# Design review: a minibinder against a bacterial four helix bundle protein

The target is a four helix bundle protein from bacteria.

Target sequence: MVGSYERLEVWERAHALALRIYAVTRNFPRAELYGLVSQLRRAAVGVPTNIAEGQSRASRKDYLRFCFIARGSLSELTYLLRLARDLGYVSVEDYTSAVEECDRVGRMLNGLMNYLGKSQVARV

Starting binder sequence: MKKISEKEFEKLAKEYHKALKIKNPKKYLKYLKKRLKKNFNLATFMLYAMLLTKLAFSGKISDKEYAEQSEELLDIAMKNPEFKKEFKKYLK

Predicted complex (target, then binder):
Amino acid sequence: MVGSYERLEVWERAHALALRIYAVTRNFPRAELYGLVSQLRRAAVGVPTNIAEGQSRASRKDYLRFCFIARGSLSELTYLLRLARDLGYVSVEDYTSAVEECDRVGRMLNGLMNYLGKSQVARV
Amino acid sequence: MKKISEKEFEKLAKEYHKALKIKNPKKYLKYLKKRLKKNFNLATFMLYAMLLTKLAFSGKISDKEYAEQSEELLDIAMKNPEFKKEFKKYLK
């Protein structure tokens, strides 16, 4: 059964992903502090932030809207991770691990969104 | 590090929602930072990060402020042995 427990699981994985991004960016050059470091962390933290924002909403449609925003943050994060790898700031190993977690969070987020749409008569 | 319970998640979400209504959010962030320095926990860490990120999205803090505060947040967290141990799981 999907509901508050599923929201917790997605949030927990998104939170862990955000911690991973803090770890990945820890040793980036100081020159990137106001650029790529802040952009990566903002995108990563945006995912659990929007899930938590939806948690405080009564409307399934509002919650679904915040899930769409979270998915946008996840897409931005995935792109920025690729850029960081291509610039040589992130090892292939750390990049691969981070993207795998992005993919996992994305699949879980899509599952939650499908539940939210399905449990309210989608055609009504 | 201990996983957050459903009850703790609900509390975090409610605290986050209340924080969005605070007139002086920068003052509230300073309060959370003092809380973290005194008695670190992961939920307060994430509350700080989430609020900071929301303020940046809203244009209420500059990109410079966001970058500086996110670095300071990590520095505070890394002083906690349990966080440091958990954090290393995200590195090779």

All structures and effects on binding described here were computed, and none was measured.

## 1. A49T

Under A49T, the interface was predicted to be neither stronger nor weaker than that of the reference, the best design so far and here the starting binder. Ala49, in the binder's third helix, only grazed target Val45. Threonine brushed both Val45 and Tyr22, apparently fitting without adding useful packing. Elsewhere, binder Asp75 gained a salt bridge to target Arg26. Alanine was kept.

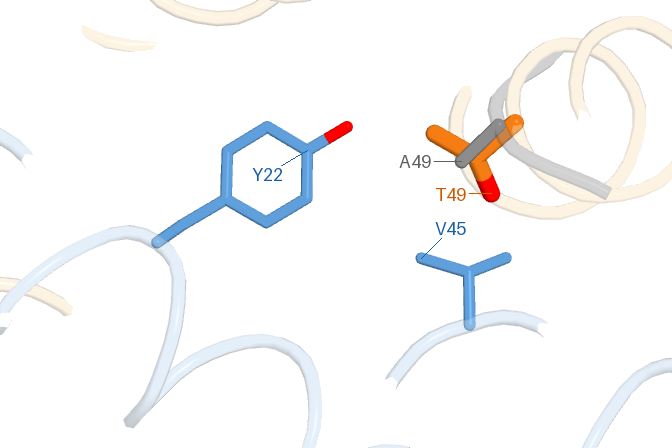
A49T beside target Tyr22 and Val45, with the old side chain in gray, the new one in orange and target residues in blue. Dashes in these pictures mark polar contacts in a single prediction; the description keeps to bonds found in a majority of the models.

## 2. S70I

With the S70I variant, binding was expected to decrease relative to the reference. Ser70, in the binder's fourth helix, lay against target Tyr22 and hydrogen-bonded to Arg41. Isoleucine packed against both but had no hydroxyl to offer. Binder Phe45 gained contact with target Tyr22, while binder Tyr66 lost its packing on target Ser38. A branched hydrocarbon may have been too bulky for this partly polar site, and serine stayed.

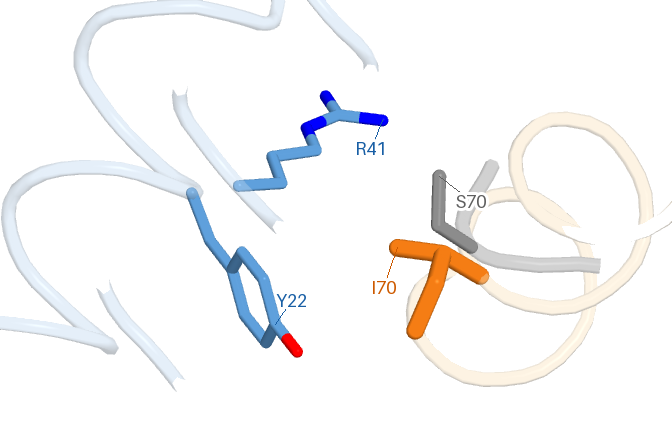
S70I with target Tyr22 and Arg41.

## 3. E71D

E71D, compared with the reference, was predicted to preserve affinity. Glu71, also in the fourth helix, formed a salt bridge with target Arg41 and rested on Leu33. The shorter aspartate kept both interactions and paired with target Arg30 as well, although binder Ser70 lost its hydrogen bond to Arg41. Either acid seemed to suit this arginine-rich patch. Glutamate was retained.

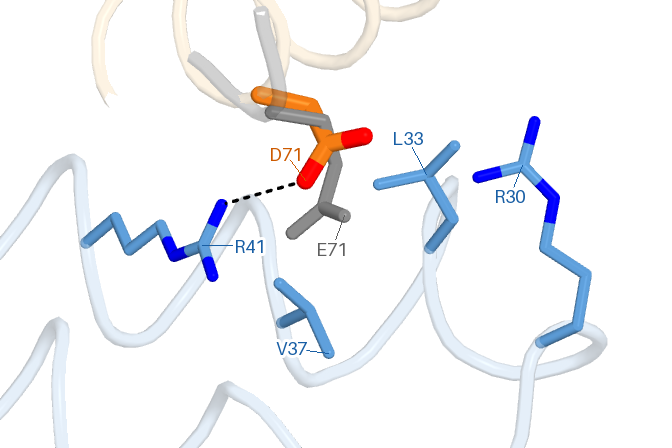
E71D among target Arg30, Leu33, Val37 and Arg41.

## 4. L91M

Under L91M, the modelled interface became neither stronger nor weaker. Leu91, in the binder's C-terminal loop, packed against target Ala23, whereas the more flexible methionine only skimmed Ala23 and Arg26. The bridge from binder Asp75 to target Arg26 appeared again. Leucine's packing was evidently not essential, but the replacement was not adopted.

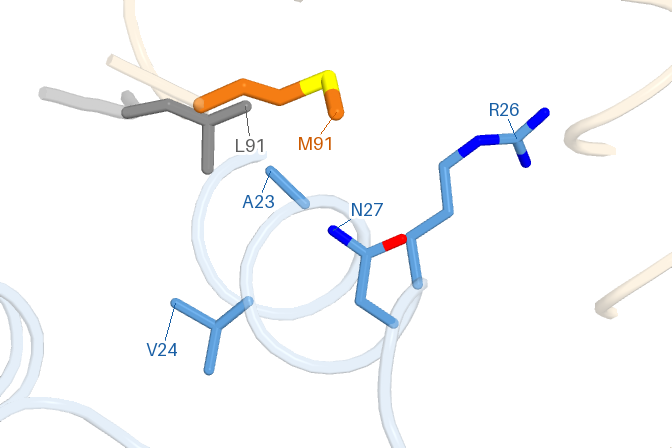
L91M near target Ala23, Val24, Arg26 and Asn27.

## 5. Y66V

For Y66V, binding was expected to fall below that of the reference. Tyr66, in the binder's fourth helix, packed against target Ser38 and Arg42 and hydrogen-bonded to the Arg42 backbone. Valine kept only a faint touch on Ser38, and was probably too short to cover the surface that the ring had occupied. The bridge from binder Asp75 to target Arg26 formed here too, without making up the loss. Tyrosine stayed.

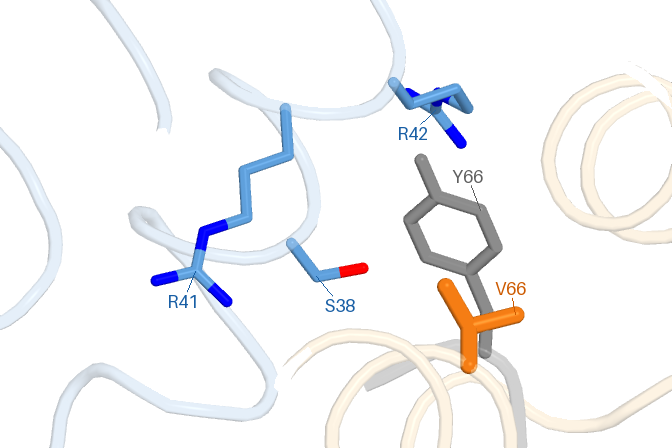
Y66V with target Ser38, Arg41 and Arg42.

## 6. E6Q

E6Q was predicted to leave affinity at the reference level. Glu6, in the binder's first helix, hydrogen-bonded to target Ser4, while glutamine, similar in shape but uncharged, simply rested against that residue. Neither the charge nor the bond appeared to matter much, and the reference was unchanged.

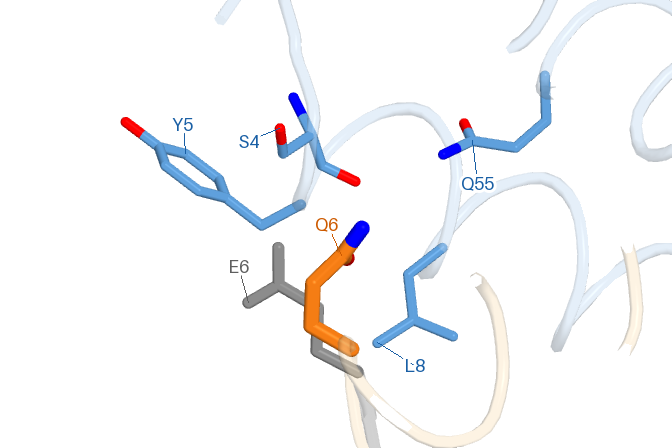
E6Q near target Ser4, Tyr5, Leu8 and Gln55.

## 7. L74F

Under L74F, the computed interface became weaker. Leu74, in the binder's fourth helix, packed against target Tyr22 and Arg26. Phenylalanine met the same partners, but binder Ser70 lost its hydrogen bond to target Arg41. E71D had lost that bond without a penalty, so it may not be the whole explanation; the larger, rigid ring may also have fitted less well. Leucine was kept.

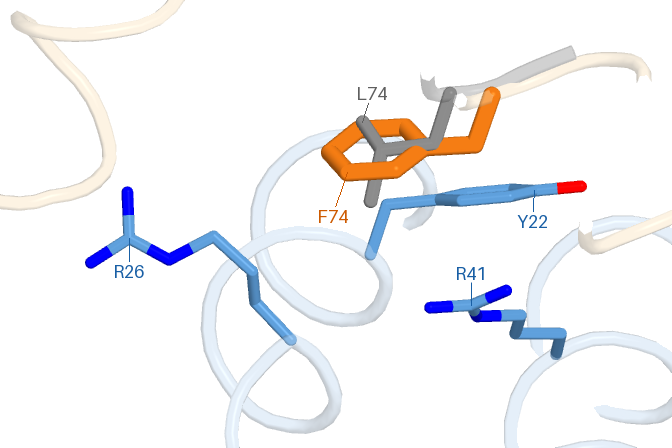
L74F with target Tyr22, Arg26 and Arg41.

## 8. Y66H

With Y66H, binding was expected to stay level with the reference. Histidine kept the tyrosine's packing on target Ser38 and Arg42 and hydrogen-bonded to Ser38 instead of the Arg42 backbone. Binder Asp75 again paired with target Arg26. Taken with the valine variant, this suggested that position 66 needed a flat, polar ring able to reach Arg42, more than one particular hydrogen bond. Tyrosine remained.

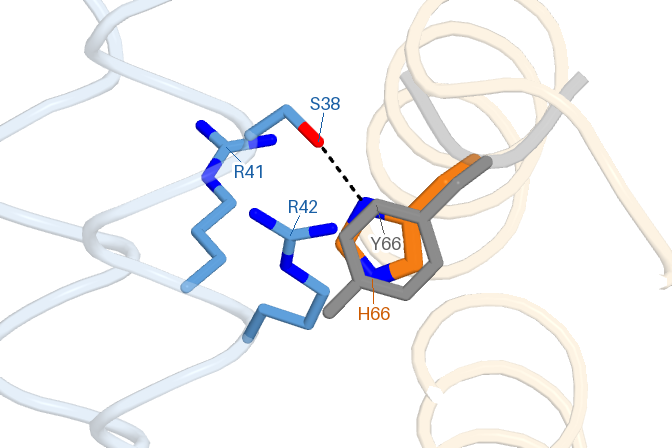
Y66H with target Ser38, Arg41 and Arg42.

## 9. A67G

A67G, compared with the reference, was predicted to enhance affinity. Ala67, in the binder's fourth helix, packed against target Leu33 and Tyr34. Glycine made only light contact with Leu33, Ser38 and Arg41, and binder Glu71 also lost its packing on Leu33. However, binder Asp63 gained a backbone hydrogen bond to target Ser38. Glycine usually destabilizes a helix, but removing the methyl group may have let this one settle closer to Ser38. The variant became the new reference.

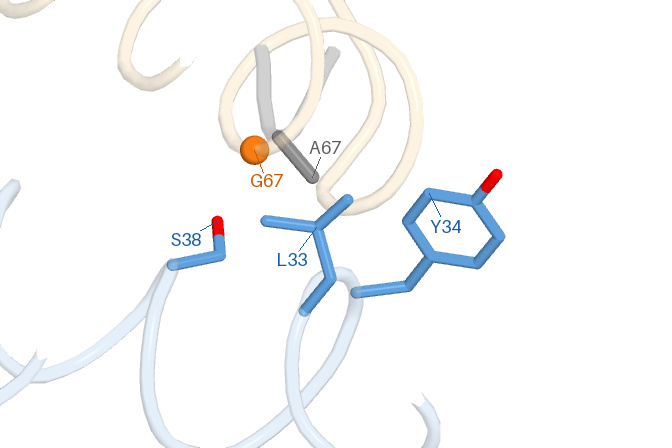
A67G facing target Leu33, Tyr34 and Ser38.

## 10. E6K

Under E6K, the interface was predicted to be about as strong as in the A67G reference. There, binder Glu6 hydrogen-bonded to target Ser4 and the Tyr5 backbone and packed against Tyr5 and Leu8. Lysine merely brushed Ser4 and Leu8, and the bridge from binder Asp75 to target Arg26 reappeared. Tolerance of both glutamine and a reversed charge suggested that position 6 contributed little. Glutamate stayed.

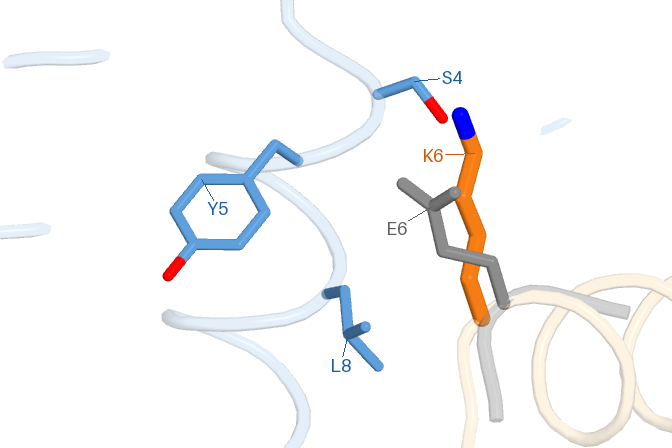
E6K near target Ser4, Tyr5 and Leu8.

## 11. K92G

For the K92G variant, binding was expected to match the reference. Lys92, the binder's last residue, formed a salt bridge with target Asp94, whereas glycine made no lasting contact. An ion pair at a mobile chain end competes with water, which may explain why its loss went unpenalized. The replacement was not carried forward.

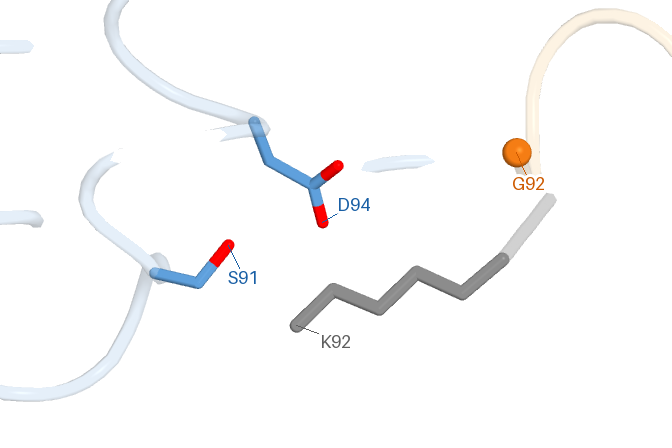
K92G near target Ser91 and Asp94.

## 12. M78F

M78F was predicted to reduce affinity relative to the reference. At this position in the binder's fourth helix, methionine and phenylalanine alike only grazed target Arg26. Binder Glu71 and Asp75 gained salt bridges to Arg26 and binder Ile4 gained packing on target Glu12, while binder Glu6 lost contact with target Tyr5. These changes did not readily explain the decline, though the ring may have disturbed the binder's own packing. Methionine was kept.

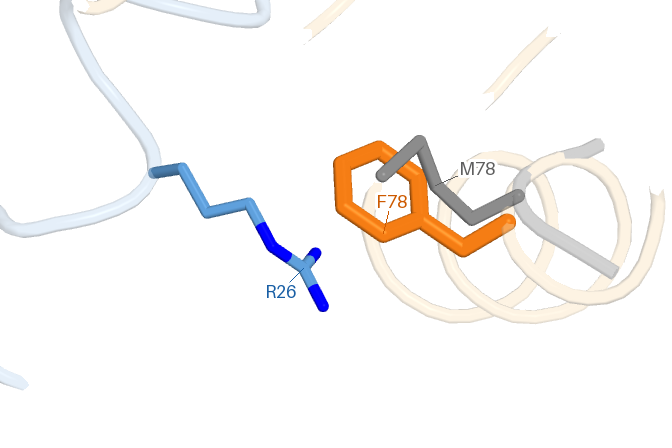
M78F beside target Arg26.

## 13. M50Q

Under M50Q, the modelled interface became weaker. Met50, in the binder's third helix, packed against target Thr49 and Ala52. Glutamine kept Thr49 and hydrogen-bonded to target Trp11, but lost Ala52. Binder Glu71 regained contact with target Leu33, and binder Asp75 paired with target Arg26. The site probably favored a nonpolar side chain, since one hydrogen bond may not repay the cost of removing an amide from water. Methionine stayed.

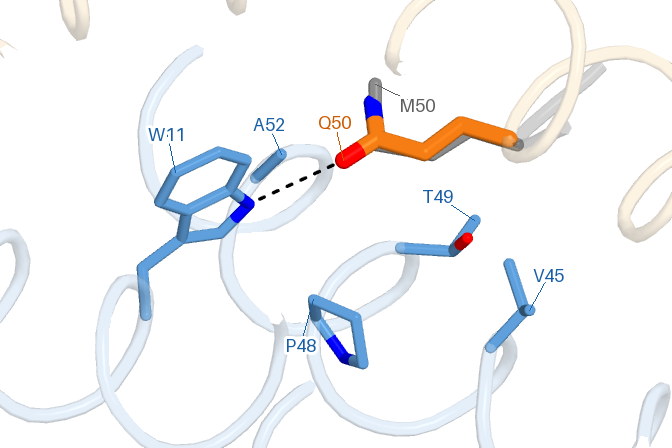
M50Q among target Trp11, Val45, Pro48, Thr49 and Ala52.

## 14. K2R

With K2R, binding was expected to remain level with the reference. Neither lysine nor arginine held a steady contact with the target from this position in the binder's N-terminal loop, and the charge was conserved. Binder Glu6 lost its packing on target Tyr5 at no apparent cost. Lysine was retained.

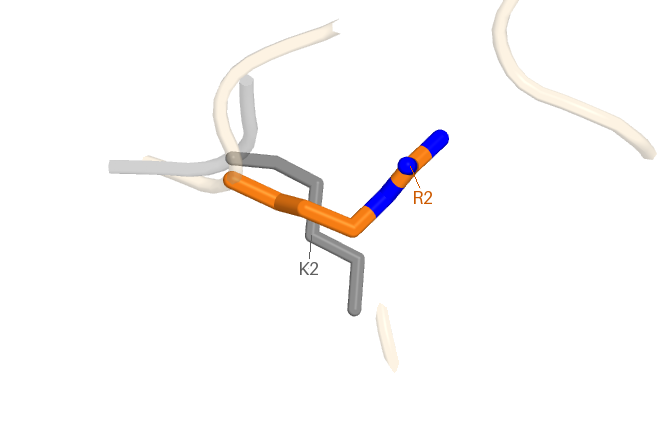
K2R, with no target residue close enough to be drawn.

## 15. E10Q

E10Q, compared with the reference, was predicted to preserve affinity. Glu10, in the binder's first helix, hydrogen-bonded to target Ser4; glutamine gave up that bond and lightly touched target Gln55. The bridge from binder Asp75 to target Arg26 recurred. As at position 6, a bond to Ser4 seemed dispensable. The reference was unchanged.

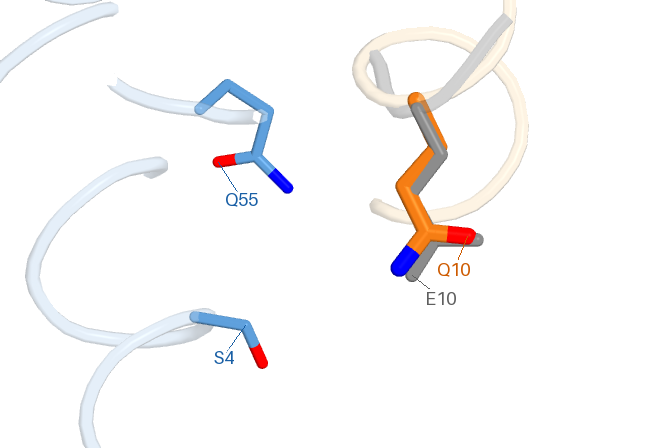
E10Q with target Ser4 and Gln55.

## 16. Y31F

Under Y31F, the computed interface was neither stronger nor weaker. Position 31, in the binder's second helix, made no consistent contact with the target as either residue, so removing the hydroxyl cost no interaction across the interface. Binder Glu6 again lost its packing on target Tyr5. Tyrosine was kept.

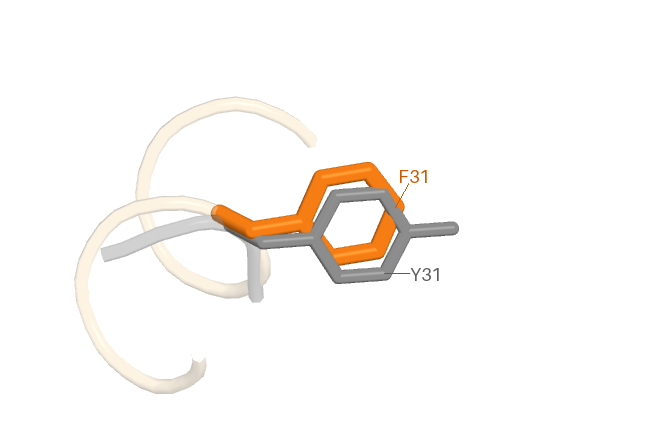
Y31F, with no target residue near enough to be drawn.

## 17. K92R

For K92R, binding was expected to hold at the reference level. Arginine kept the positive charge at the binder's C-terminus, yet did not maintain the lysine's salt bridge to target Asp94 or any other steady contact. Binder Glu6 also lost contact with target Tyr5. As with glycine, the bridge appeared unnecessary. Lysine stayed.

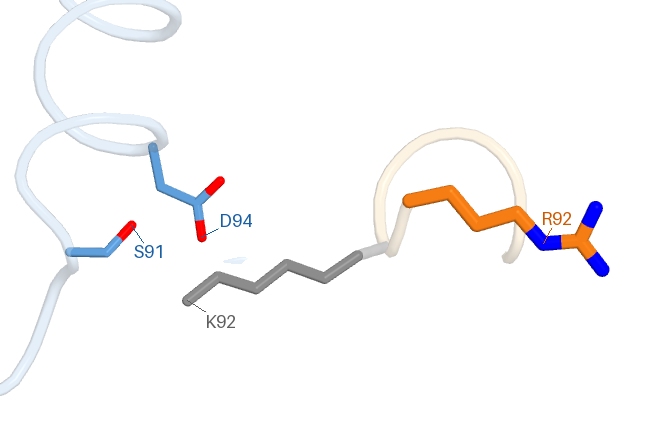
K92R near target Ser91 and Asp94.

## 18. K92L

K92L was predicted to leave affinity about equal to that of the reference. Leucine replaced the lysine's salt bridge with a glancing touch on target Asp94, and binder Glu6 once more lost its packing on target Tyr5. Tiny, basic and hydrophobic residues had now fared alike, suggesting that the binder's last position was largely free. Lysine was retained.

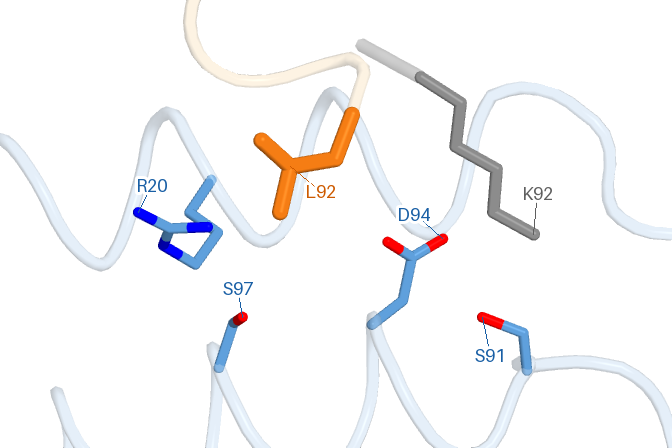
K92L near target Arg20, Ser91, Asp94 and Ser97.

## 19. L91T

Under L91T, the interface was predicted to become stronger. Binder Leu91 had packed only against target Ala23, whereas threonine lay against Ala23, Val24 and Asp94. Binder Tyr90 gained a backbone hydrogen bond to target Arg20, and binder Glu71 and Asp75 formed salt bridges with target Arg26. Those bridges had also appeared in the M78F variant, so they were unlikely to explain the gain alone. A compact side chain with both a methyl and a hydroxyl probably seated the tail on this mixed surface better than leucine or methionine did. The replacement was adopted.

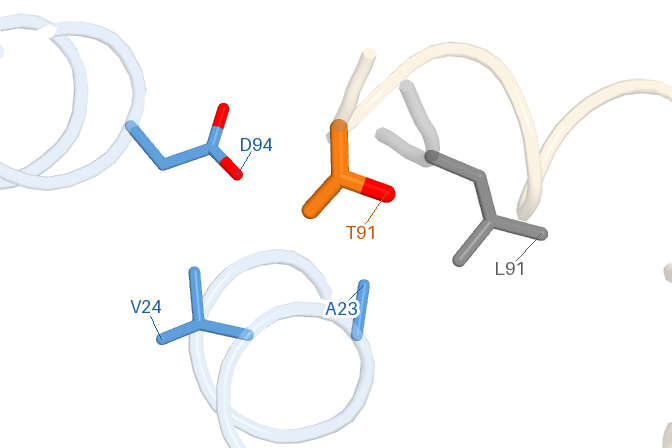
L91T with target Ala23, Val24 and Asp94.

## The final design

The best design carried A67G/L91T. It was predicted to bind far better than the starting binder, and its interface was modelled with confidence.

Final binder sequence: MKKISEKEFEKLAKEYHKALKIKNPKKYLKYLKKRLKKNFNLATFMLYAMLLTKLAFSGKISDKEYGEQSEELLDIAMKNPEFKKEFKKYTK

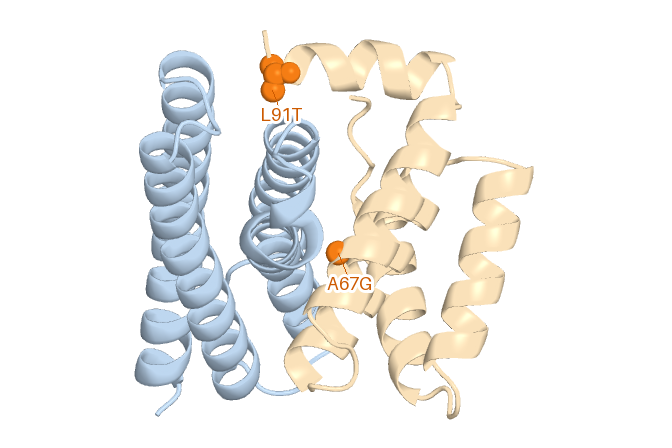
The final complex, with the target in pale blue, the binder in pale orange and the side chains that differ from the start as orange spheres.

## What the predictions favor against this target

The binder's fourth helix, facing target Tyr22, Arg26, Leu33, Ser38, Arg41 and Arg42, held most of the sensitive positions. The predictions favored a polar ring at 66 (tyrosine or histidine), glycine at 67, a small polar serine at 70, an acid at 71 and leucine at 74. Beyond that helix, they favored nonpolar methionine at 50, against target Thr49, and compact threonine at 91, against target Ala23 and Val24.

The final model also relied on binder residues that were never varied, so their preferences remain untested. Ile4, Phe9 and Leu12 packed around target Trp11; Phe45, Phe83 and Tyr90 covered target Leu19; Thr53 and Phe57 lay against target Arg42; and Tyr16 and Lys54 engaged target Glu53.

The replacements to avoid, according to the predictions, were valine at 66, glutamine at 50, isoleucine at 70 and phenylalanine at 74 or 78. Binder positions 2, 6, 10, 31, 49 and 92 accepted everything tried but offered no gain. The salt bridge from binder Asp75 to target Arg26 accompanied better, level and worse variants, making it a poor guide. Overall, the predictions favored close fit over added bulk: both gains came from smaller residues, and each coincided with a new backbone hydrogen bond nearby.